Designing a minibinder for the diol dehydratase-reactivating factor small subunit

How can a small helical protein cover a surface where oily side chains lie among charged groups and exposed backbone? Burying the oily parts is favorable, but polar groups that lose their water need new partners. This is the problem posed by the target, the small subunit of the diol dehydratase-reactivating factor from Klebsiella michiganensis. Every structure and binding effect described here is predicted by computation, not measured.

Target sequence: MNGNHSAPAIAIAVIDGCDGLWREVLLGIEEEGIPFRLQHHPAGEVVDSAWQAARSSPLLVGIACDRHMLVVHYKNLPASAPLFTLMHHQDSQAHRNTGNNAARLVKGIPFRDLNSEATGEQQDE

Starting binder, 63 residues: QSPHERMKKYMVEKFKREIKKHPFKSKKEKEEMIEDLEEIREYFLYEGQRSLAEAMIKYLKSQ

Here is the predicted structure of the unmutated complex.
């Protein structure tokens, strides 16, 4: 299954044509220098779709979105336990950081601004 | 701490927690994940991911 790595990209399952709602997330991925590929689906459950996208990607990271939420998943996590969940109503910085962090997961480098603006600290033990 | 070590620690801790909450249903399922991780360790472009895969393999084989 992983024999063709000539054009690896984060797979993004776009449910019900919602990609325009998530432009800031896509810009976040792009600015980190990791390619993505949109896959349009007429319907689907977002968490499972993200996990299936991660399983189909040589970069191990999958994203799915509908009109209300976007999920970042990783191939080697249990299907029900995604890495990040973003609600559309969150602000543009949350959107941008989520895109950054999907790309940073691919690169294996520290996530940006997870809980740095929250009361808790990032995990940097 | 290096950027790779901090990322690795976060991901390994999440991985361990989620595997404990959702144990493998069969030895075959566990072996399939190990095989996938070994492929990542061997071939993945980014060192951070290869290092993460190594840590996950080590955990799974210790169980």
């Amino acid at each position: 299954m992983n024999g063709n790595h000539s054009a690896p990209a984060i797979a993004i399952a776009v449910i019900d044509g919602c990609d325009g709602l998530w432009r800031e997330v896509l810009l976040g991925i792009e600015e980190e220098g990791i390619p993505f590929r949109l896959q349009h689906h007429p319907a689907g459950e977002v968490v499972d779709s993200a996990w299936q996208a991660a399983r189909s990607s040589p970069l191990l990271v999958g994203i799915a979105c509908d009109r209300h939420m976007l999920v970042v998943h990783y191939k080697n996590l249990p299907a029900s336990a995604p890495l990040f969940t973003l609600m559309h109503h969150q602000d543009s910085q949350a959107h941008r950081n989520t895109g950054n962090n999907a790309a940073r997961l691919v690169k294996g480098i520290p996530f940006r601004d997870l809980n740095s603006e929250a009361t808790g600290e990032q995990q940097d033990e | 701490q290096s950027p790779h070590e901090r990322m690795k620690k976060y991901m390994v801790e999440k991985f361990k927690r989620e595997i404990k909450k959702h144990p493998f249903k069969s030895k075959k399922e566990k072996e399939e994940m190990i095989e996938d991780l070994e492929e990542i360790r061997e071939y993945f472009l980014y060192e951070g991911q290869r290092s993460l895969a190594e840590a996950m393999i080590k955990y799974l084989k210790s169980q």

Mutations always belong to the binder. Each variant is made from and compared with the reference, the best design so far.

What does M11I do in helix 1, where methionine lies against target Y74, L83, L105 and F111? Predicted affinity falls sharply, and no reliable binding arrangement emerges. Isoleucine is also hydrophobic, but it branches near the backbone and probably cannot match methionine's flexible reach.

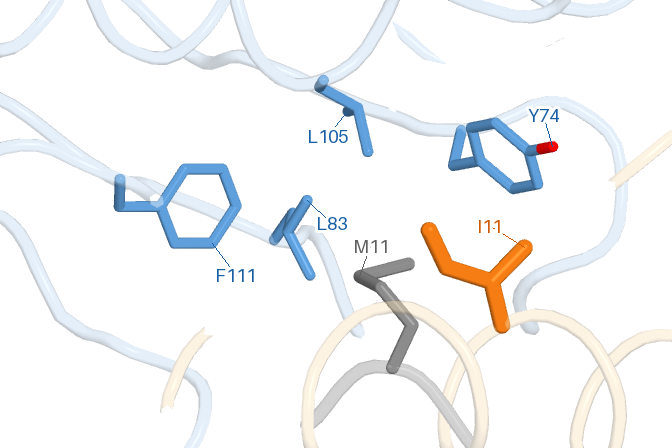
M11I beside target Y74, L83, L105 and F111, with the old side chain gray, the new one orange and target residues blue. Dashes in these pictures mark polar contacts in a single prediction; some don't hold up in repeat predictions, and the text doesn't count them.

How do Y46E and G48D fare together? The loop tyrosine rests on target I34, V106 and K107, while the helix 3 glycine grazes target K107 and G108. The pair is predicted to be very damaging, leaving the binder's placement uncertain. Acids may suit this partly oily patch poorly, though either mutation could be responsible.

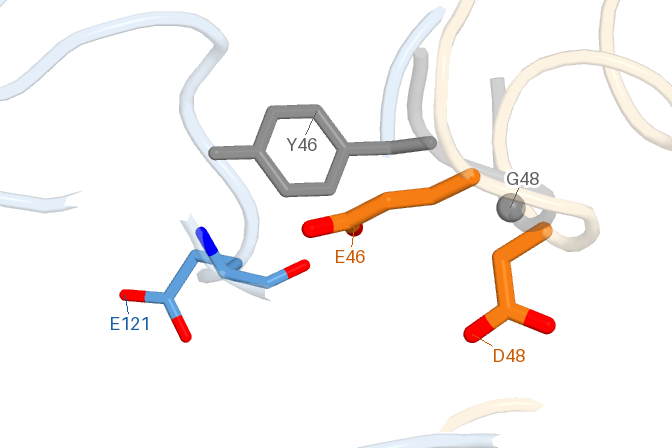
Y46E and G48D with target E121, the old binder overlaid on the new pose.

What about F44W with Q49F? The loop phenylalanine covers target L59 and L60, and the helix 3 glutamine hydrogen-bonds to target Y74 and the L105 backbone. This variant is far inferior by the score and has no dependable pose. Added bulk or lost hydrogen bonding could explain it.

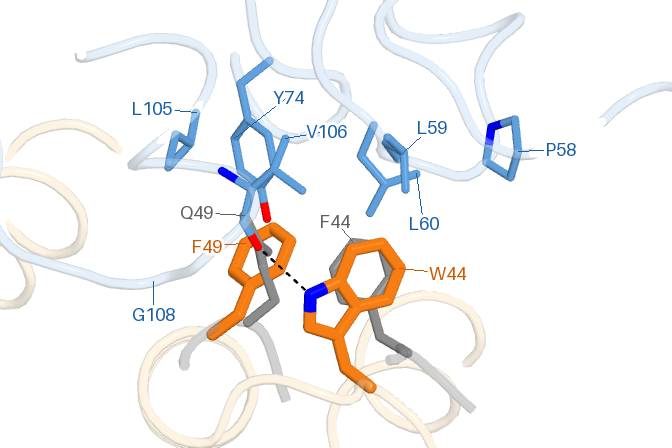
Q49F and F44W near target L59, L60, Y74 and L105.

Does P3S matter, at the start of helix 1 where proline meets target P110? It is expected to reduce affinity. Serine keeps that contact, but binder M7, Y10 and L37 lose target I109, L114 and N76, respectively. A more polar, flexible helix end may shift how the binder sits.

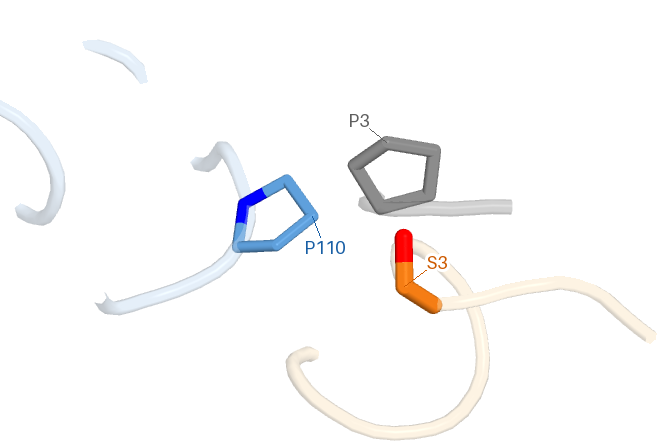
P3S beside target P110, the old binder overlaid on the new pose.

What follows from combining R6K, Y10L and F44S? In helix 1, the arginine touches target P110 and the tyrosine target F111 and L114; the loop phenylalanine meets target L59 and L60. Predicted affinity falls. Lysine and leucine only brush the target, and serine makes no lasting contact. Thinner packing is a plausible cause, with no single mutation isolated.

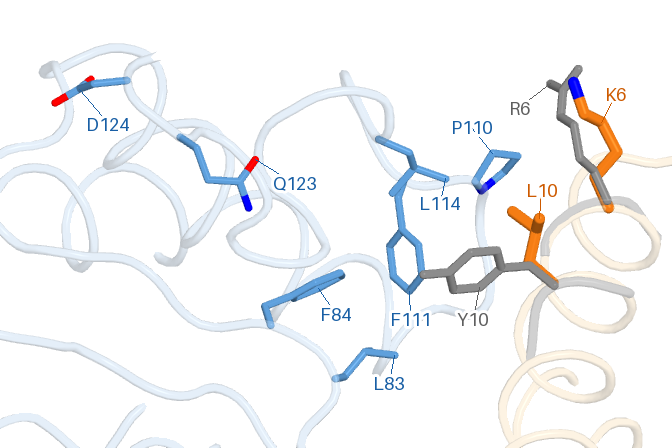
Y10L and R6K near target P110, F111 and L114.

How does R6K fare alongside E18K? The arginine lies on target P110, and the glutamate, farther along helix 1, on target P78 and A81. The variant is probably inferior by the score. Binder K18 keeps the glutamate's partners, but K6 has no steady partner, and binder K14 loses its hydrogen bond to the target P82 backbone. Extra positive charge may unsettle this lysine-rich helix.

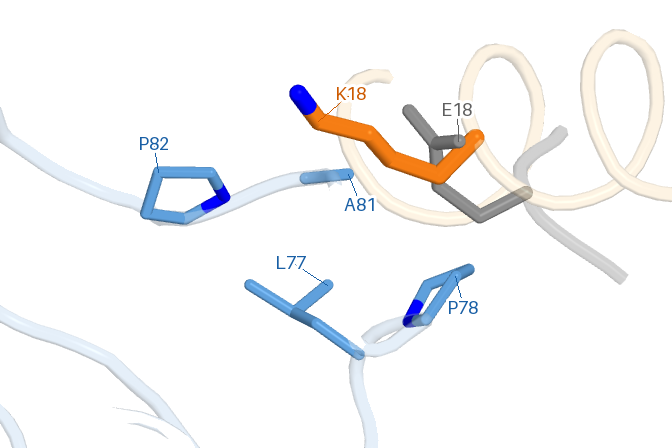
E18K near target L77, P78, A81 and P82.

What if R6K comes with M7L and M11L? Along helix 1, the arginine touches target P110, the first methionine target L105, G108, I109 and F111, and the second target Y74, L83, L105 and F111. The set is predicted to be severely damaging, and the binder cannot be placed with confidence. Leucine's shorter, forked shape may fit poorly, although the three effects cannot be separated here.

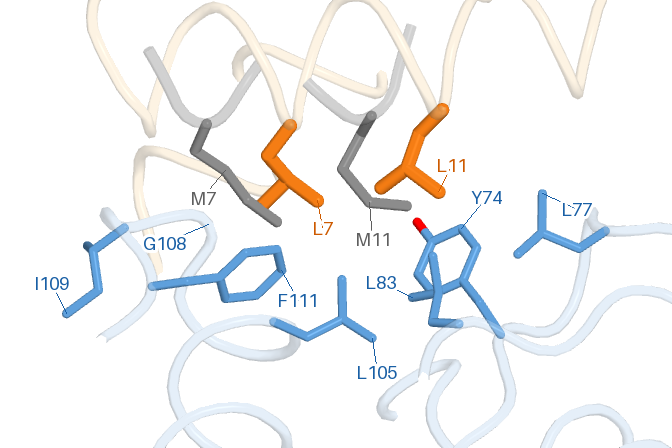
M7L and M11L among target Y74, L83, L105, I109 and F111.

What comes of K9Y with F44A? The helix 1 lysine has no steady target contact, while the loop phenylalanine lies on target L59 and L60. Predicted affinity rises slightly, and both mutations enter the reference. The tyrosine finds no lasting partner, and alanine just grazes target L60. Binder L45 and Y46 gain target P8 and L59, respectively, and binder H4 bonds to the target G108 backbone, while binder Q49 loses its original hydrogen bonds. A smaller side chain may let the loop settle differently, but K9Y could also contribute.

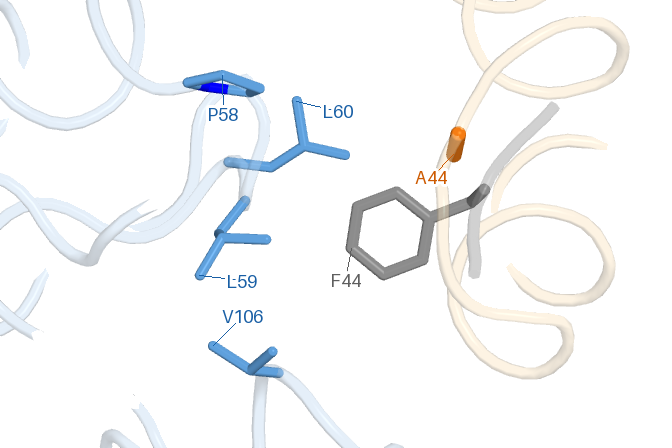
F44A near target P58, L59, L60 and V106.

What does D36E change in helix 2, where aspartate scarcely reaches target R55 and N76? It is expected to enhance affinity and is carried forward. Glutamate forms a salt bridge with target R55, and binder F15 picks up target L77. The charge is unchanged, so the extra methylene probably supplies the reach needed to pair with arginine.

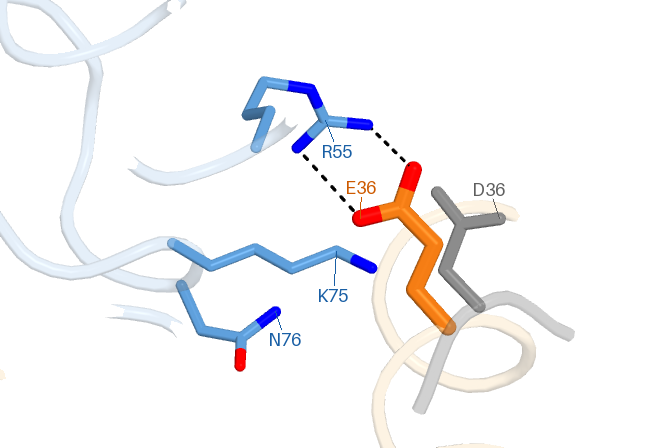
D36E beside target R55, K75 and N76.

How do P3A, G48S and Q49L act together? The helix 1 proline touches target P110. In helix 3, the glycine has no steady contact, and the glutamine now lies against target L60 and bonds to the L59 backbone. The variant is superior by the score and becomes the reference. Alanine retains target P110, serine hydrogen-bonds to the target V106 backbone, and leucine nestles against target L59 and L60. Binder E36 also gains a hydrogen bond to target N76. Matching leucine to leucines and a hydroxyl to exposed backbone plausibly helps, though the credit belongs to the set.

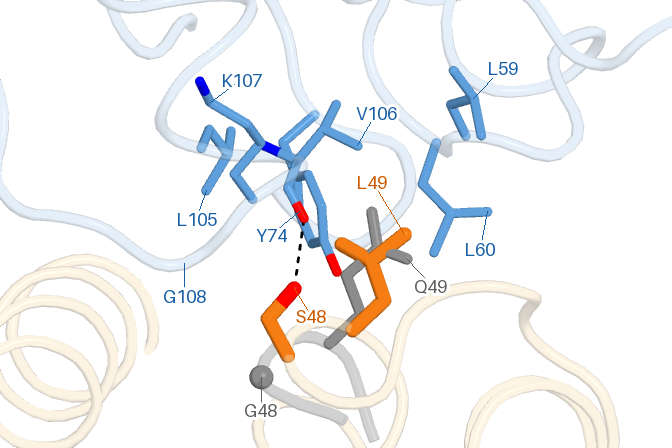
Q49L and G48S near target L59, L60 and V106.

What happens with R6E in helix 1 and A44S in the loop, where neither residue now contacts the target steadily? Predicted affinity falls. Glutamate skims target P110 and serine stays unengaged, while binder E36, I40 and L45 lose links to target N76, K75 and P8, respectively. The cost may be indirect, since the mutated residues' own contacts do not explain it.

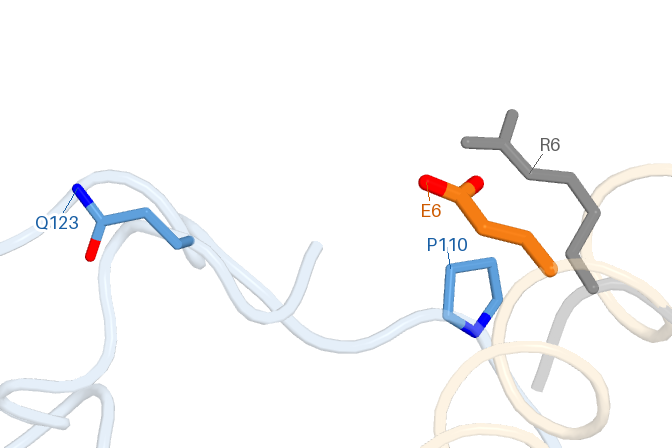
R6E near target P110 and Q123.

And M11L alone, replacing the helix 1 methionine that spans target Y74, L83, L105 and F111? It is expected to reduce affinity greatly. Leucine holds target L83 and L105 but loses both aromatic partners. Together with M11I, this suggests that the pocket needs methionine's length and flexibility as well as its oiliness.

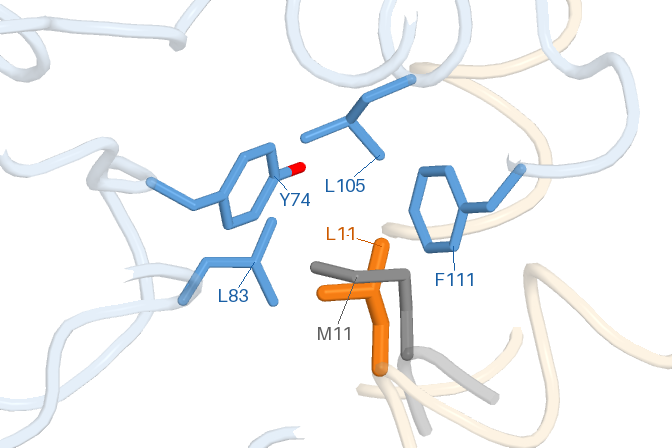
M11L among target Y74, L83, L105 and F111.

What does M7Y do one helical turn away, where methionine meets target L105, G108, I109 and F111? The variant is inferior by the score. Tyrosine keeps these partners and adds a hydrogen bond to the target L105 backbone, yet binder E36 loses its bond to target N76, and binder I40 leaves target K75. Accommodating the rigid ring may displace helix 2.

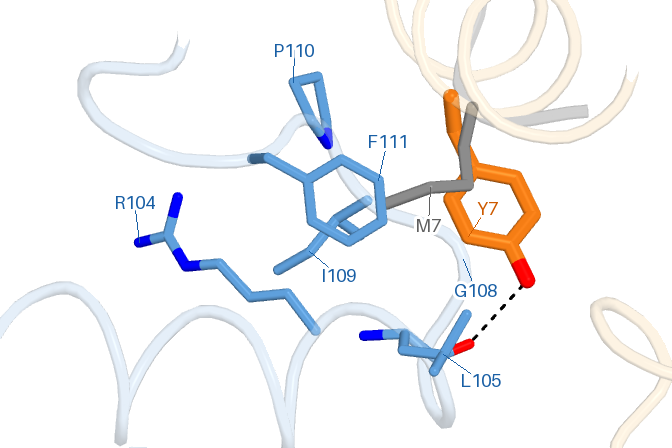
M7Y beside target L105, G108, I109 and F111.

How about M7K, at that same methionine lying across target L105, G108, I109 and F111? Predicted affinity falls steeply, with no trustworthy pose. Lysine is long and flexible too, but burying its charge in this oily patch is probably costly.

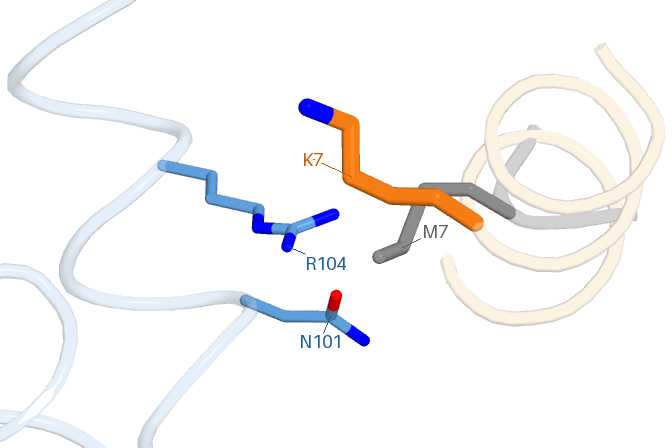
M7K with target N101 and R104, the old binder overlaid on the new pose.

What results from Y9K, F24P and M56F? The helix 1 tyrosine and loop phenylalanine lack steady target contacts, and the helix 3 methionine lightly touches target Y74 and N76. The combination is predicted to be highly damaging. Binder F56 now presses on both residues and the other two positions stay unengaged, but binder E36 loses its bonds to target R55 and N76. The ring may crowd that polar site, or proline may distort the loop.

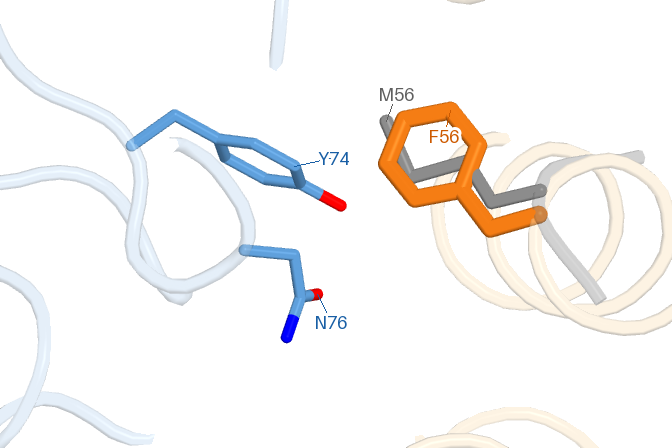
M56F beside target Y74 and N76.

How does M11L behave with I40L? The methionine sits among target Y74, L83, L105 and F111, and the helix 2 isoleucine against target L60 and K75. The pair is far inferior by the score, and its binding geometry is unresolved. M11L alone is already very costly in the predictions, so little can be inferred about I40L.

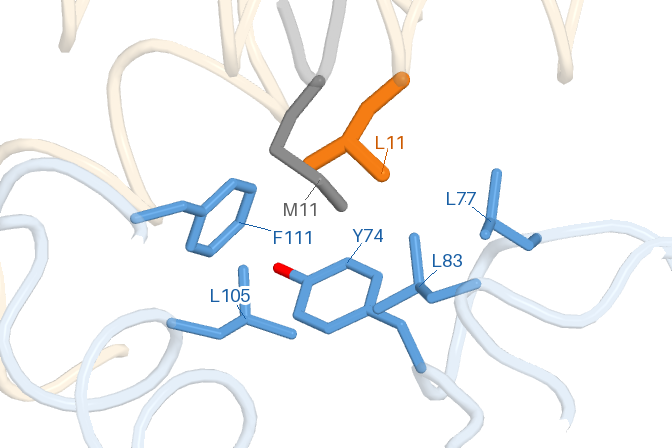
M11L near target Y74, L77, L83, L105 and F111.

What is the effect of Y10Q in helix 1, where tyrosine now touches target F111, E121 and Q122? It is predicted to be tolerated, with essentially no change, and the reference keeps tyrosine. Glutamine only brushes target F111, while binder E36 gains a salt bridge to target K75. Either the ring contributes little or gains elsewhere offset its loss.

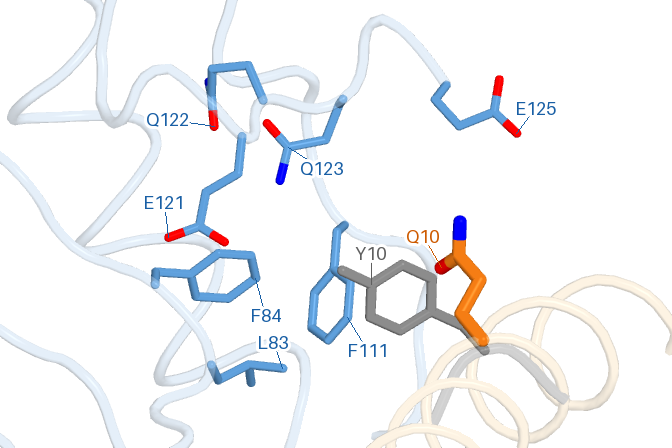
Y10Q near target F111, E121 and Q122.

What do M11A and L45Q do together? The helix 1 methionine contacts target Y74, L83, L105 and F111, and the loop leucine target P8. They are expected to reduce affinity severely, and no convincing complex emerges. Alanine probably leaves the pocket underfilled, though the more polar loop may share the blame.

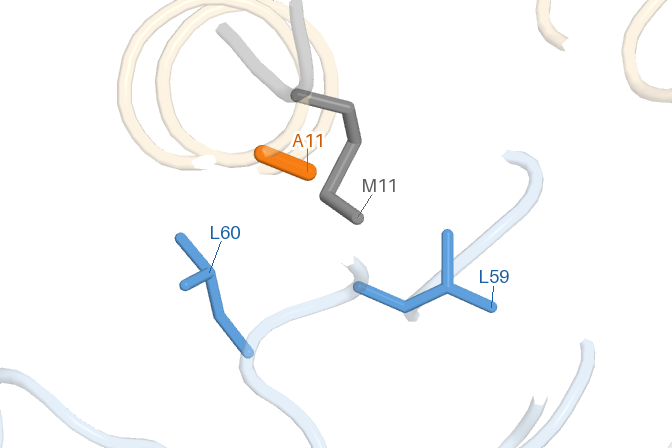
M11A with target L59 and L60, the old binder overlaid on the new pose.

The best design overall carries P3A, K9Y, D36E, F44A, G48S and Q49L. It is far superior to the start by the score, and its interface is predicted with confidence.

Final binder: QSAHERMKYYMVEKFKREIKKHPFKSKKEKEEMIEELEEIREYALYESLRSLAEAMIKYLKSQ

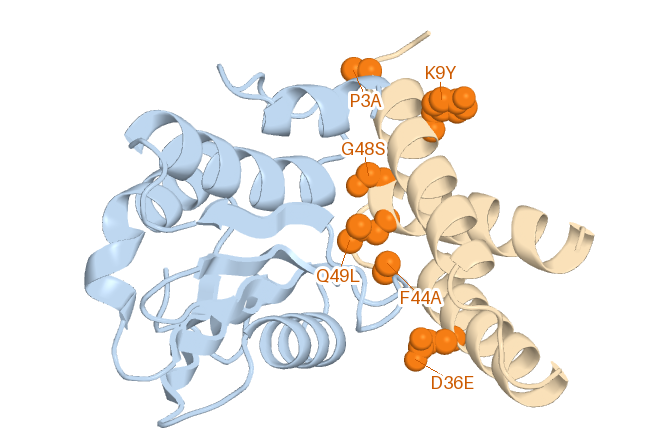
The final complex, with the target pale blue, the binder pale orange and side chains that differ from the start as orange spheres.

What, then, does this target want from a binder? The predictions favor methionine at binder positions 7 and 11, reaching into the hydrophobic surface around target L105 and F111. They favor glutamate at 36, long enough to pair with target R55. Around target L59, L60 and V106, they favor a small alanine at binder position 44, tyrosine at 46, a hydrogen-bonding serine at 48 and leucine at 49, although this evidence comes from combined mutations. Binder position 10 accepts either tyrosine or glutamine.

The predictions disfavor shorter or branched side chains at binder position 11, lysine or tyrosine at 7, and serine at 3. Paired acids at 46 and 48, and larger aromatic side chains at 44 and 49 together, also fare badly. A new contact should be weighed against the whole modelled interface, since several variants add one while losing others.